# Mutating an antibody against a cupin domain

The target is a cupin type-2 domain-containing protein from the TACK group: MIVRRIGNYKPFTTVDGCRIVEVIGMKTTKTKDVSVAYATVKPKQKTLTHNHEFVEVYVILKGRGVMYIDSESKPVKKGDNILIPAKKWHCIENTGKTNLKIMCICTPAFSKEKTKLRNL

The starting binder is an antibody Fv, with heavy and light variable domains: VH: QVQLVQSGPEVKKPGASVKVSCKASGYTFDNLFISWVRQAPGQGLEWLGWILDYYSQTNYAQKFQGRVTMTTDTSTSTASMELRSLRSDDTAVYYCARFSLRLIVGPRPHYTATTDPWGQGTLVTVSS VL: DIQMTQSPVSLSASVGDRVTITCRASQSISKYLNWYQQKPGRAPKLLIYYASRLQTGGPSRFSGRGSETEFSLTISSLQPEDFATYYCQQNLNFKVTFGQGTKLEIK

Co-folded model of the target and the binder:
């Protein structure tokens, strides 16, 4: 049995200012079928637009924002679950005054080699 | 604070390749974003491209597409640029520099990019 | 590629003068333009980003303006340390092109 507690791992900051911690996945538990990471987006910040060869789900744990997938956008808040199909361009913006906290689930597990940035 | 220290001068013959390295400090392991720029003697600045370590992404200037390869080594916080099939007009000082995104706050937040700080430069001389 | 054209190519001026250097883009780049200062034998240094924003620690006598295709850098009162080469640089879509440079020399 593998149990991973999010408070025990050091986050890193991406080039767009997001803080990310993987708790399950290829870098941590060597799990290839699924990954679980936690992301924090500061107020008035927006992730870079990117696309994965794998499916992703965002679970909004705290705060509010706007989710963009290809040409669509929707406001999102705590409790929302966002399905991001493979190969869809997406980003999320924090429109609130507090941190936007997201659990990110990927299947298969997250791989930076299978991720592309738009306009970079 | 971010500091960039480059490898020493190189002398090469036409047709050879050169690899210039750039060691960063003050970066986190997965946040290395390095731009490469050269300056021929008495000439202006010419962008070669950039590499973003975290997403394994590169963007090369059209002029250098096919001749340049940029890589990173995360264990040593080092970016490298290799230029192949050297010609005499490739003689230049080669700079690495931090490529940074800066948030422009407003109704539609977006990013602009800056190139700062710069390494000390590496002279590459191609002589026949 | 987006072409950046600076004018003038060189400029002679005296300490205390007000000087303006211009930069034209071959297509609209919104405000995605930076200005760099380079002294001989030194790496370039960022002065202005996003057309008009002074880099932290930069002297207040430097100002930038413009948008779309027309941009300028103004030095309100030249100091001895301002004699250098100045480059504009566009970064639309995170691609980079430099202008050819403007050499500012003492008169």
């Amino acid at each position: 049995m593998i149990v991973r507690r999010i408070g025990n791992y050091k986050p890193f900051t991406t080039v767009d200012g997001c803080r990310i911690v993987e708790v399950i996945g290829m870098k941590t538990t060597k799990t290839k079928d699924v990954s679980v990471a936690y992301a924090t987006v500061k107020p008035k910040q927006k992730t870079l637009t990117h696309n994965h060869e794998f499916v992703e789900v965002y679970v909004i744990l705290k705060g509010r924002g706007v989710m963009y997938i290809d040409s669509e956008s929707k406001p999102v808040k705590k409790g929302d679950n966002i399905l991001i199909p493979a190969k869809k361009w997406h980003c999320i913006e924090n429109t609130g005054k507090t941190n936007l906290k997201i659990m990110c689930i990927c299947t298969p597990a997250f791989s930076k080699e299978k991720t592309k940035l738009r306009n970079l | 604070q971010v500091q960039l220290v480059q490898s020493g001068p190189e002398v090469k013959k036409p047709g050879a390749s050169v690899k210039v390295s750039c060691k960063a400090s003050g970066y986190t392991f997965d946040n290395l974003f390095i731009s490469w720029v050269r300056q021929a003697p008495g000439q202006g600045l010419e962008w070669l491209g950039w590499i973003l370590d975290y997403y394994s992404q590169t963007n090369y200037a059209q002029k250098f597409q096919g001749r340049v390869t940029m890589t990173t080594d995360t264990s040593t916080s080092t970016a490298s640029m290799e230029l192949r099939s050297l010609r005499s007009d490739d003689t230049a000082v080669y700079y690495c520099a931090r490529f940074s995104l800066r948030l422009i706050v407003g109704p539609r937040p977006h990013y602009t990019a800056t190139t700062d700080p710069w390494g000390q430069g590496t002279l590459v001389t191609v002589s026949s | 590629d987006i072409q950046m054209t600076q004018s003038p190519v060189s400029l002679s001026a005296s300490v205390g003068d007000r000087v303006t250097i211009t930069c034209r883009a071959s297509q609209s780049i919104s405000k995605y333009l930076n200005w760099y200062q380079q002294k001989p034998g030194r790496a370039p240094k960022l002065l202005i980003y996003y057309a008009s924003r002074l880099q932290t620690g930069g002297p207040s006598r430097f100002s930038g303006r413009g948008s779309e295709t027309e941009f300028s850098l103004t030095i309100s009162s030249l100091q001895p340390e301002d004699f250098a080469t100045y480059y504009c640089q566009q970064n639309l879509n995170f691609k980079v092109t430099f202008g050819q440079g403007t050499k500012l020399e003492i008169k």

Numbering runs sequentially along each chain. Antibody residues are marked heavy or light, and unmarked residues belong to the target. Every structure and binding effect here is computed rather than measured.

Initially, the first two heavy-chain binding loops, CDR-H1 and CDR-H2, cover F12, T14 and V15, with CDR-H2 also reaching F110, T115, L117 and L120. The long CDR-H3 meets V15, D16, Q45, K46, L48 and E93, while the light chain's CDR-L3 touches L120. Each mutant is built from and compared with the best design so far, called the reference.

## Heavy V105T

Heavy V105, in CDR-H3, has no lasting contact with the target. What's threonine likely to do to binding?

Likely nothing, so the reference stays. Threonine finds no steady partner either, which probably explains why its hydroxyl matters so little.

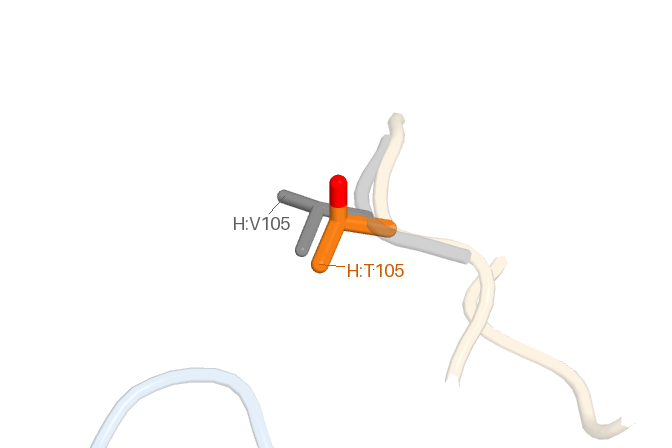
Heavy V105T, with the old side chain gray and the new one orange; target residues, blue in close-ups, are too distant to appear. In every panel, a dashed line is a polar contact in that particular model; the text goes by what most predictions agree on, which may be fewer bonds.

## Heavy Y111F

Heavy Y111, in CDR-H3, rests against D16 and L48 and hydrogen-bonds to the backbones of D16 and K46. Which tag fits the phenylalanine mutant: better, worse or tie?

Better, by prediction, and it becomes the reference. The hydrogen bonds disappear, but the ring nestles among D16, K46, T47 and L48. Perhaps those bonds never repaid the cost of stripping water from the hydroxyl.

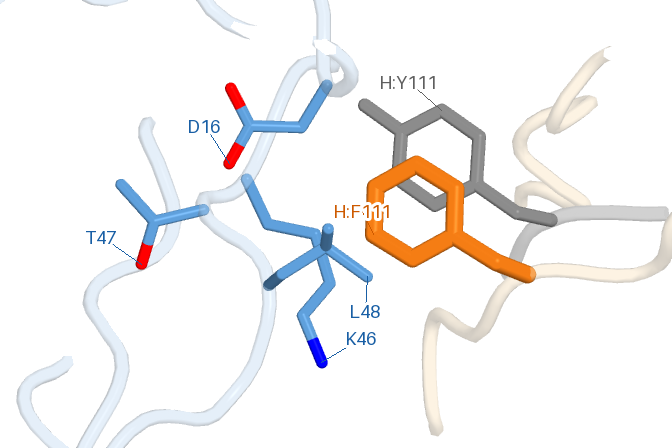
Heavy Y111F beside target D16, K46, T47 and L48.

## Heavy D30Q

Heavy D30, in CDR-H1, leans on F12. Is glutamine an upgrade?

No, more of a predicted sidegrade, and it is not kept. Glutamine holds no steady contact, suggesting that aspartate's touch on F12 is worth little.

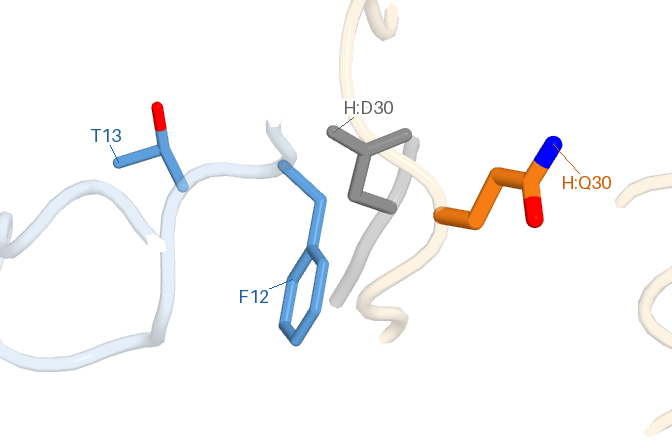
Heavy D30Q near target F12 and T13.

## Heavy Y55K, heavy F111M and light N93L

Heavy Y55, in CDR-H2, contacts T115 and L117. Heavy F111 sits among D16, K46, T47 and L48, and light N93, in CDR-L3, meets N119. Is the combined effect on affinity positive, negative or null?

Strongly negative, in the prediction, and all three are dropped. The mutant cannot be placed reliably on the target, so its contacts are unknown. Losing two aromatic rings is a plausible cause, but no single mutation can be blamed.

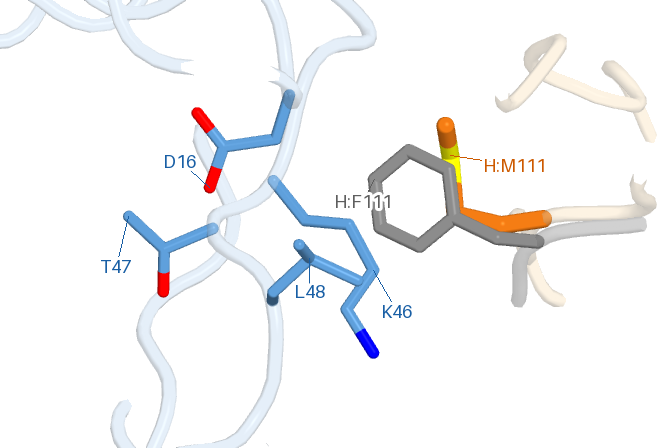
Heavy F111M, overlaid on the reference pose, with target D16, K46, T47 and L48.

## Heavy F111I

Here only the ring beside D16, K46, T47 and L48 is replaced. Does the isoleucine mutant bind more tightly than the reference?

No, it is predicted to bind far less tightly, so phenylalanine stays. No trustworthy binding arrangement emerges. Hydrophobicity alone seems insufficient: a short, branched side chain probably cannot fill the space of a flat ring.

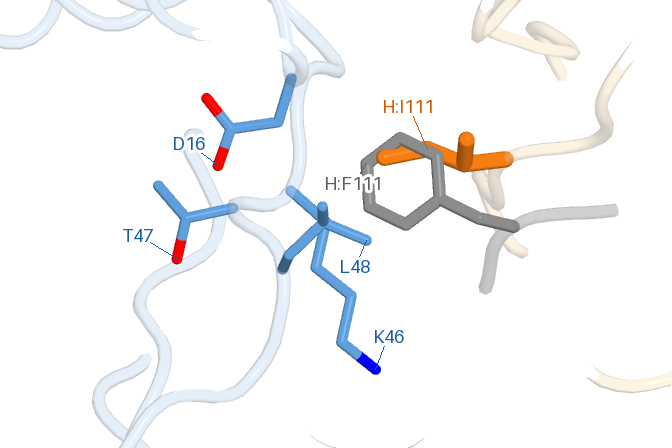
Heavy F111I with target D16, K46, T47 and L48.

## Light F94Y

Light F94, in CDR-L3, lies against N119 and L120. Is tyrosine better, worse or the same for binding?

The same, as modelled, and the reference stands. Tyrosine keeps the same neighbours, apparently with room for its hydroxyl.

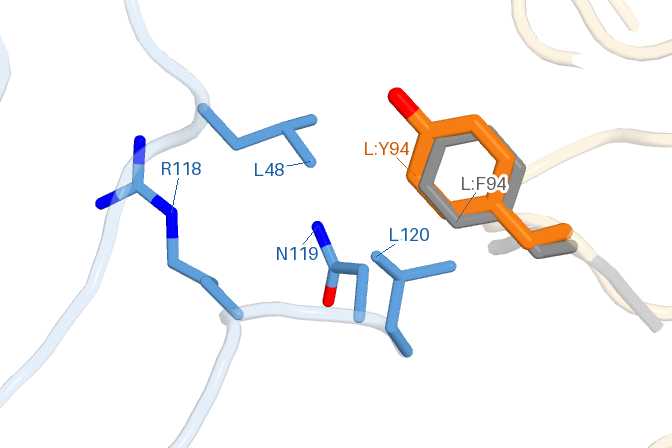
Light F94Y near target L48, R118, N119 and L120.

## Heavy D30S, heavy N31L and light F94Q

Heavy D30 touches F12, while neighbouring heavy N31 hydrogen-bonds to the T13 backbone and contacts T14 and V15. Light F94 meets N119 and L120. What are these mutations likely to do to binding?

Likely diminish it, so none is kept. Heavy S30 only grazes T13, and heavy L31 contacts F12 and T14 while bonding backbone to backbone with T13. Light Q94 keeps L120 but loses N119, and heavy Y54 gains K112. Poorer packing by the polar glutamine could contribute, though the effects cannot be separated.

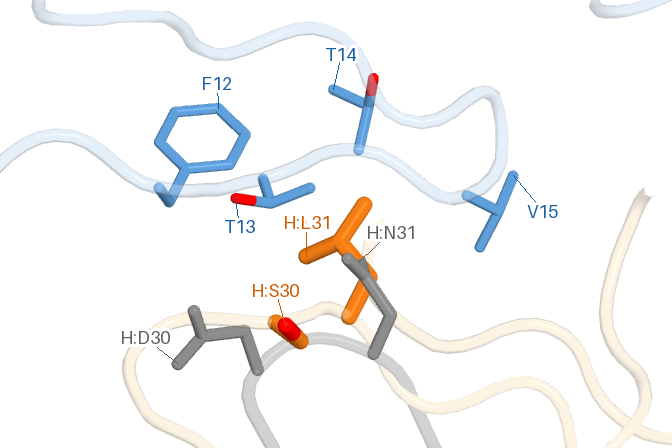
Heavy N31L and D30S beside target F12, T13, T14 and V15.

## Heavy D30M, heavy P109K and light N93L

Heavy D30 contacts F12, heavy P109 in CDR-H3 rests on K46 and E93, and light N93 touches N119. Would you tag this mutant better, worse or tie?

A predicted tie, leaving the reference unchanged. Heavy K109 keeps proline's partners, forms a salt bridge with E93, and lies against K44, hydrogen-bonding to its backbone. Heavy M30 just brushes F12, while light L93 stays on N119 and bonds to it through its own backbone. The added contacts don't explain a tie, unless gains and costs cancel.

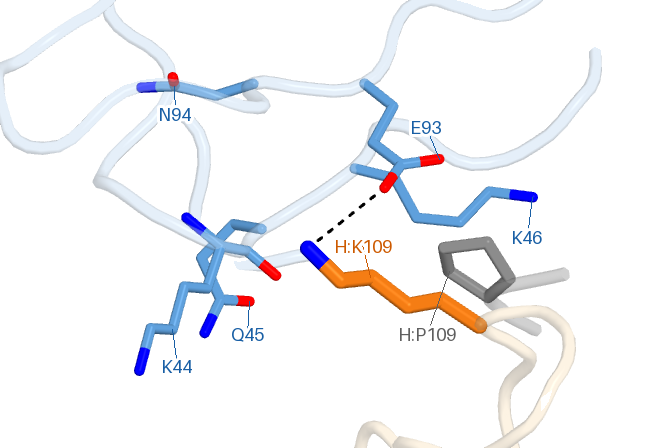
Heavy P109K with target K44, Q45, K46, E93 and N94.

## Light F94M

This mutation trades the ring against N119 and L120 for a flexible, nonpolar chain. Is it an upgrade?

No, it computes as a sidegrade, and phenylalanine remains. Methionine reaches the same residues, so an aromatic ring seems optional here in this pose.

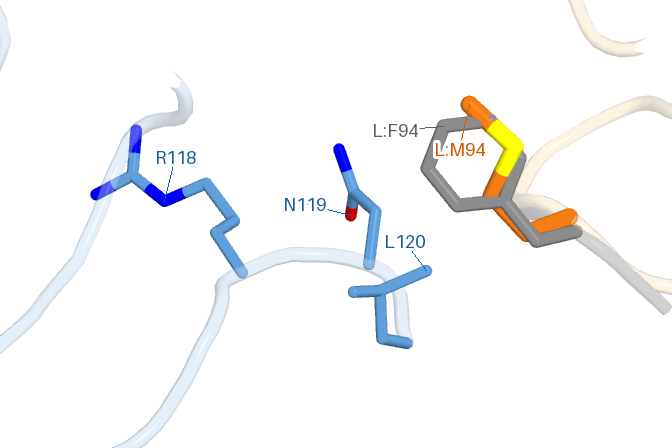
Light F94M beside target R118, N119 and L120.

## Heavy F99E

Heavy F99, at the base of CDR-H3, makes no steady target contact. Is glutamate's effect on affinity positive, negative or null?

Positive, by a large predicted margin, making this the new reference. Glutamate has no steady target partner either, but the antibody shifts its pose. Heavy Y55 gains F110, heavy L101 gains D16 and heavy R108 gains Y68. Meanwhile heavy W50 leaves L120, heavy Y55 leaves L117 and heavy L103 leaves Q45. The benefit looks indirect, perhaps arising from how the loop's base positions the rest.

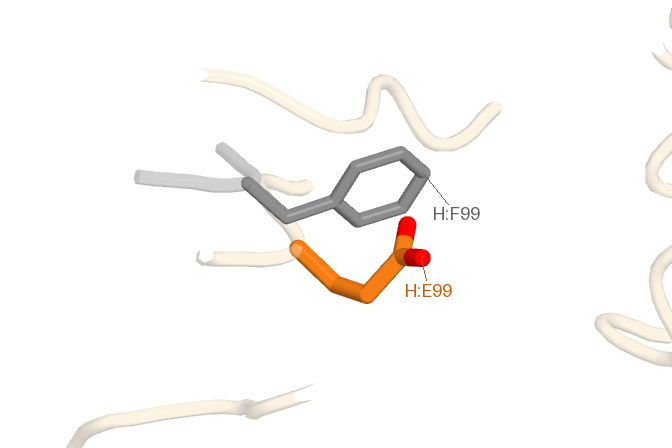
Heavy F99E, with no target residue near enough to draw.

## Light F94I

In the shifted pose, light F94 contacts L48, L117, R118 and N119. Does the isoleucine mutant bind more tightly than the reference?

No, far less tightly by prediction, and it is discarded. Isoleucine loses L117 while retaining the others. Heavy L101 also loses D16, though heavy S56 gains K112. Since tyrosine and methionine are tolerated in the earlier pose, the trouble may be isoleucine's shorter reach or its branching near the backbone.

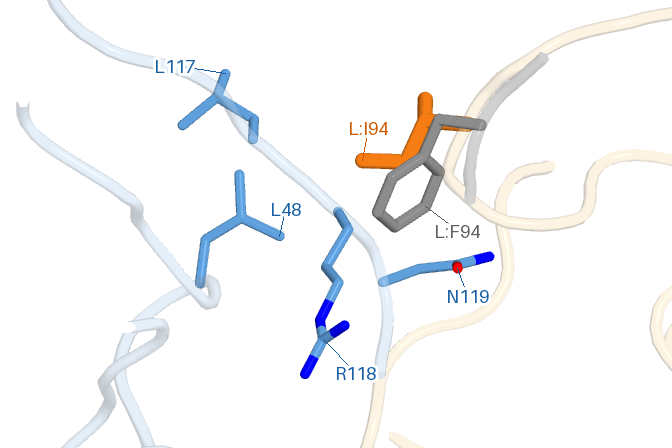
Light F94I with target L48, L117, R118 and N119.

## Heavy W50I and Y55W

In CDR-H2, heavy W50 now touches L117, and heavy Y55 lies against K27, F110 and K112. Is the double mutant better, worse or the same as the reference?

Worse, as modelled, so neither mutation is kept. Heavy I50 has no stable contact, and heavy W55 settles against the target's H50, F110, T115 and L117. Other contacts rearrange, with heavy L52 losing V15, heavy R108 losing L120 and heavy F33 gaining L48. Shrinking one side chain, enlarging the other, or both may spoil the fit.

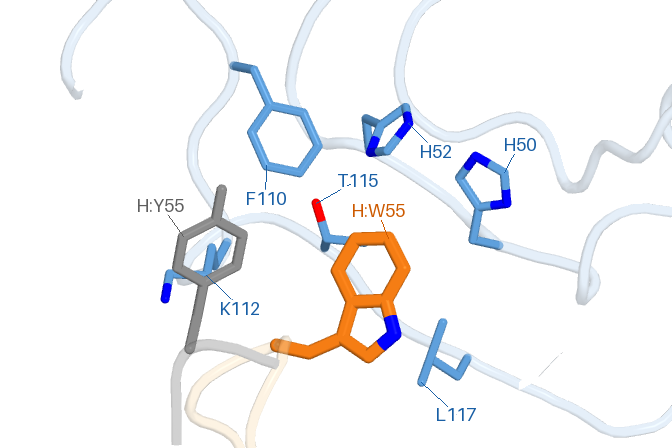
Heavy Y55W, with the reference overlaid on the mutant's pose, near target H50, H52, F110, K112, T115 and L117.

## Heavy N31S and P109K

Heavy N31 now only skims T13 and V15, while heavy P109 rests on K46 and E93. What's this pair likely to do to binding?

Likely enhance it, and both mutations enter the reference. Heavy S31 meets F12. Heavy K109 lies against E93, forming a salt bridge, and hydrogen-bonds to the K44 backbone. Heavy R108 also trades a bond to the D70 backbone for one to that of L120, and moves away from the like-charged R118. Better charge pairing may help, but neither mutation is isolated, and the same lysine appears in an earlier tie.

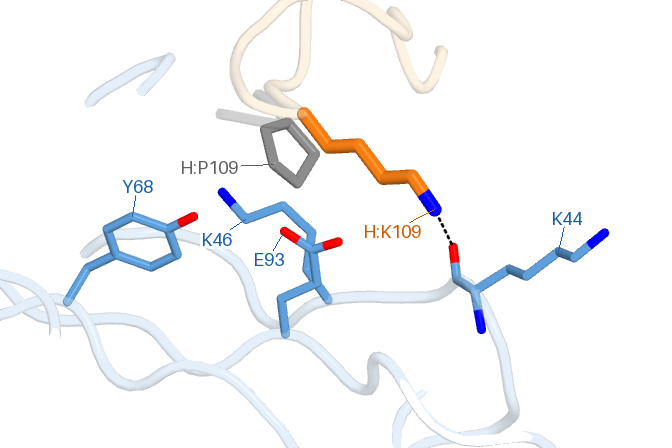
Heavy P109K near target K44, K46, Y68 and E93.

## Heavy K109H

Heavy K109 links E93 and the K44 backbone. Which tag suits the histidine mutant: better, worse or tie?

Worse, by a wide predicted margin, so lysine stays. Histidine still touches E93 but loses the salt bridge and the hydrogen bond. Farther off, heavy W50 loses L117, and heavy Y55 swaps E22 and K27 for T115 and L117. Shorter and mostly uncharged, histidine probably cannot anchor the loop as lysine does.

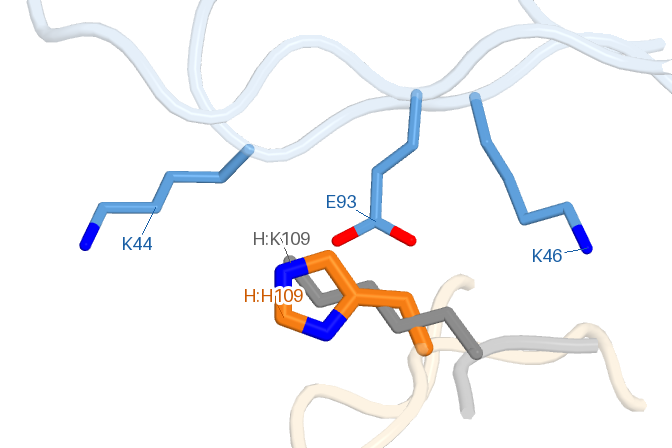
Heavy K109H beside target K44, K46 and E93.

## Heavy E99F, K109P and F111Y

These mutations restore three starting residues. Heavy E99 has no steady target partner, and heavy K109 engages K44 and E93. Heavy F111 contacts D16, K46 and L48 while its backbone bonds to N119. Is the reversal an upgrade?

No, a large predicted downgrade, and the reference holds. Heavy F99 makes no lasting contact, heavy P109 merely touches E93, and heavy Y111 regains its bonds to the D16 and K46 backbones but loses N119. The pose shifts, returning heavy Y55 to T115 and L117. The replaced residues probably support the newer arrangement as a group, though their shares cannot be separated here.

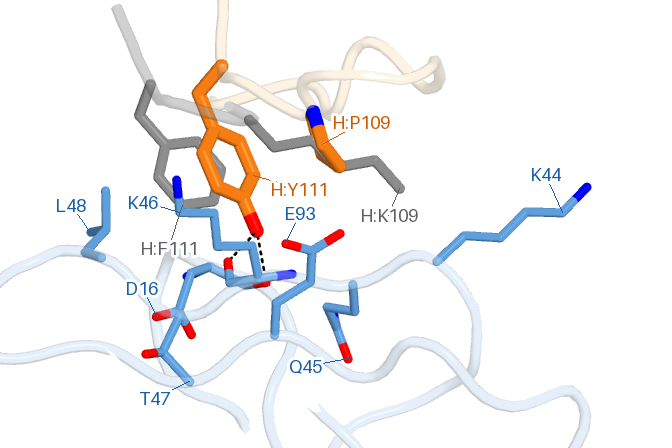
Heavy F111Y and K109P with target D16, K44 through L48, and E93.

## Heavy R102H, T114S and T115S

None of these three CDR-H3 residues touches the target consistently. Is the mutations' effect on affinity positive, negative or null?

Positive, as computed, and the mutant becomes the reference. The new residues also lack steady target contacts. Elsewhere, heavy W50 gains the target's T115, heavy S56 gains K112 and heavy Q57 gains F110. Heavy K109 loses its packing against E93 but keeps the salt bridge. An indirect adjustment of the loops is plausible, with no single mutation earning the credit.

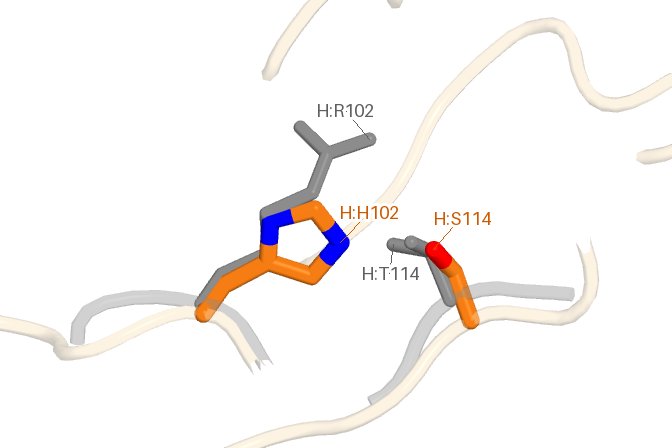
Heavy R102H and T114S, with no target residue close enough to show.

## The resulting design

The best design overall carries heavy N31S, F99E, R102H, P109K, Y111F, T114S and T115S, with the light chain unchanged: VH: QVQLVQSGPEVKKPGASVKVSCKASGYTFDSLFISWVRQAPGQGLEWLGWILDYYSQTNYAQKFQGRVTMTTDTSTSTASMELRSLRSDDTAVYYCARESLHLIVGPRKHFTASSDPWGQGTLVTVSS VL: DIQMTQSPVSLSASVGDRVTITCRASQSISKYLNWYQQKPGRAPKLLIYYASRLQTGGPSRFSGRGSETEFSLTISSLQPEDFATYYCQQNLNFKVTFGQGTKLEIK

It is predicted to bind far better than the start, and its interface is modelled with confidence.

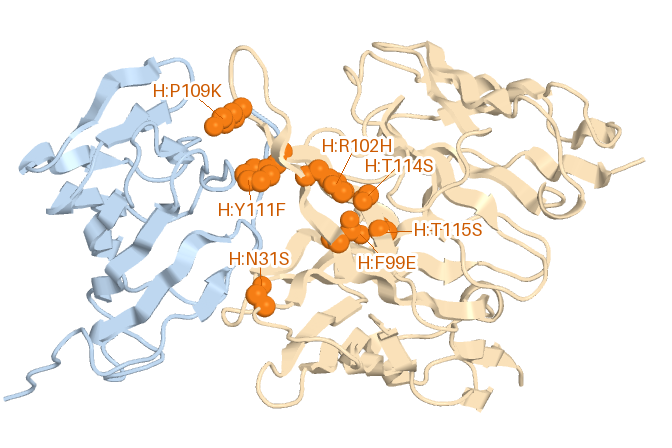
The final complex, with the target pale blue, the antibody pale orange and the mutated side chains as orange spheres.

## What this target wants

In CDR-H3, the predictions favor phenylalanine at heavy 111, against D16, K46 and L48. In the final pose they also favor a long, positive lysine at heavy 109, reaching E93 and the K44 backbone. Heavy L101, L103 and R108 add packing around them. Positions without direct contacts matter too, notably glutamate at heavy 99 and, as a group, histidine at heavy 102 with serines at heavy 114 and 115.

Around the target's C-terminal stretch, the predictions favor keeping the aromatic pair of heavy W50 and Y55, plus a large nonpolar side chain at light 94 that reaches L117. Heavy Q57, T58 and N59 add hydrogen bonds to the target's T115. Heavy 30 and 105 look more forgiving, at least in the earlier pose.

The predictions argue against isoleucine at heavy 111 or light 94, histidine at heavy 109, and combining heavy W50I with Y55W. They also caution against prizing every hydrogen bond: at heavy 111, the plain ring is expected to beat the hydrogen-bonding one.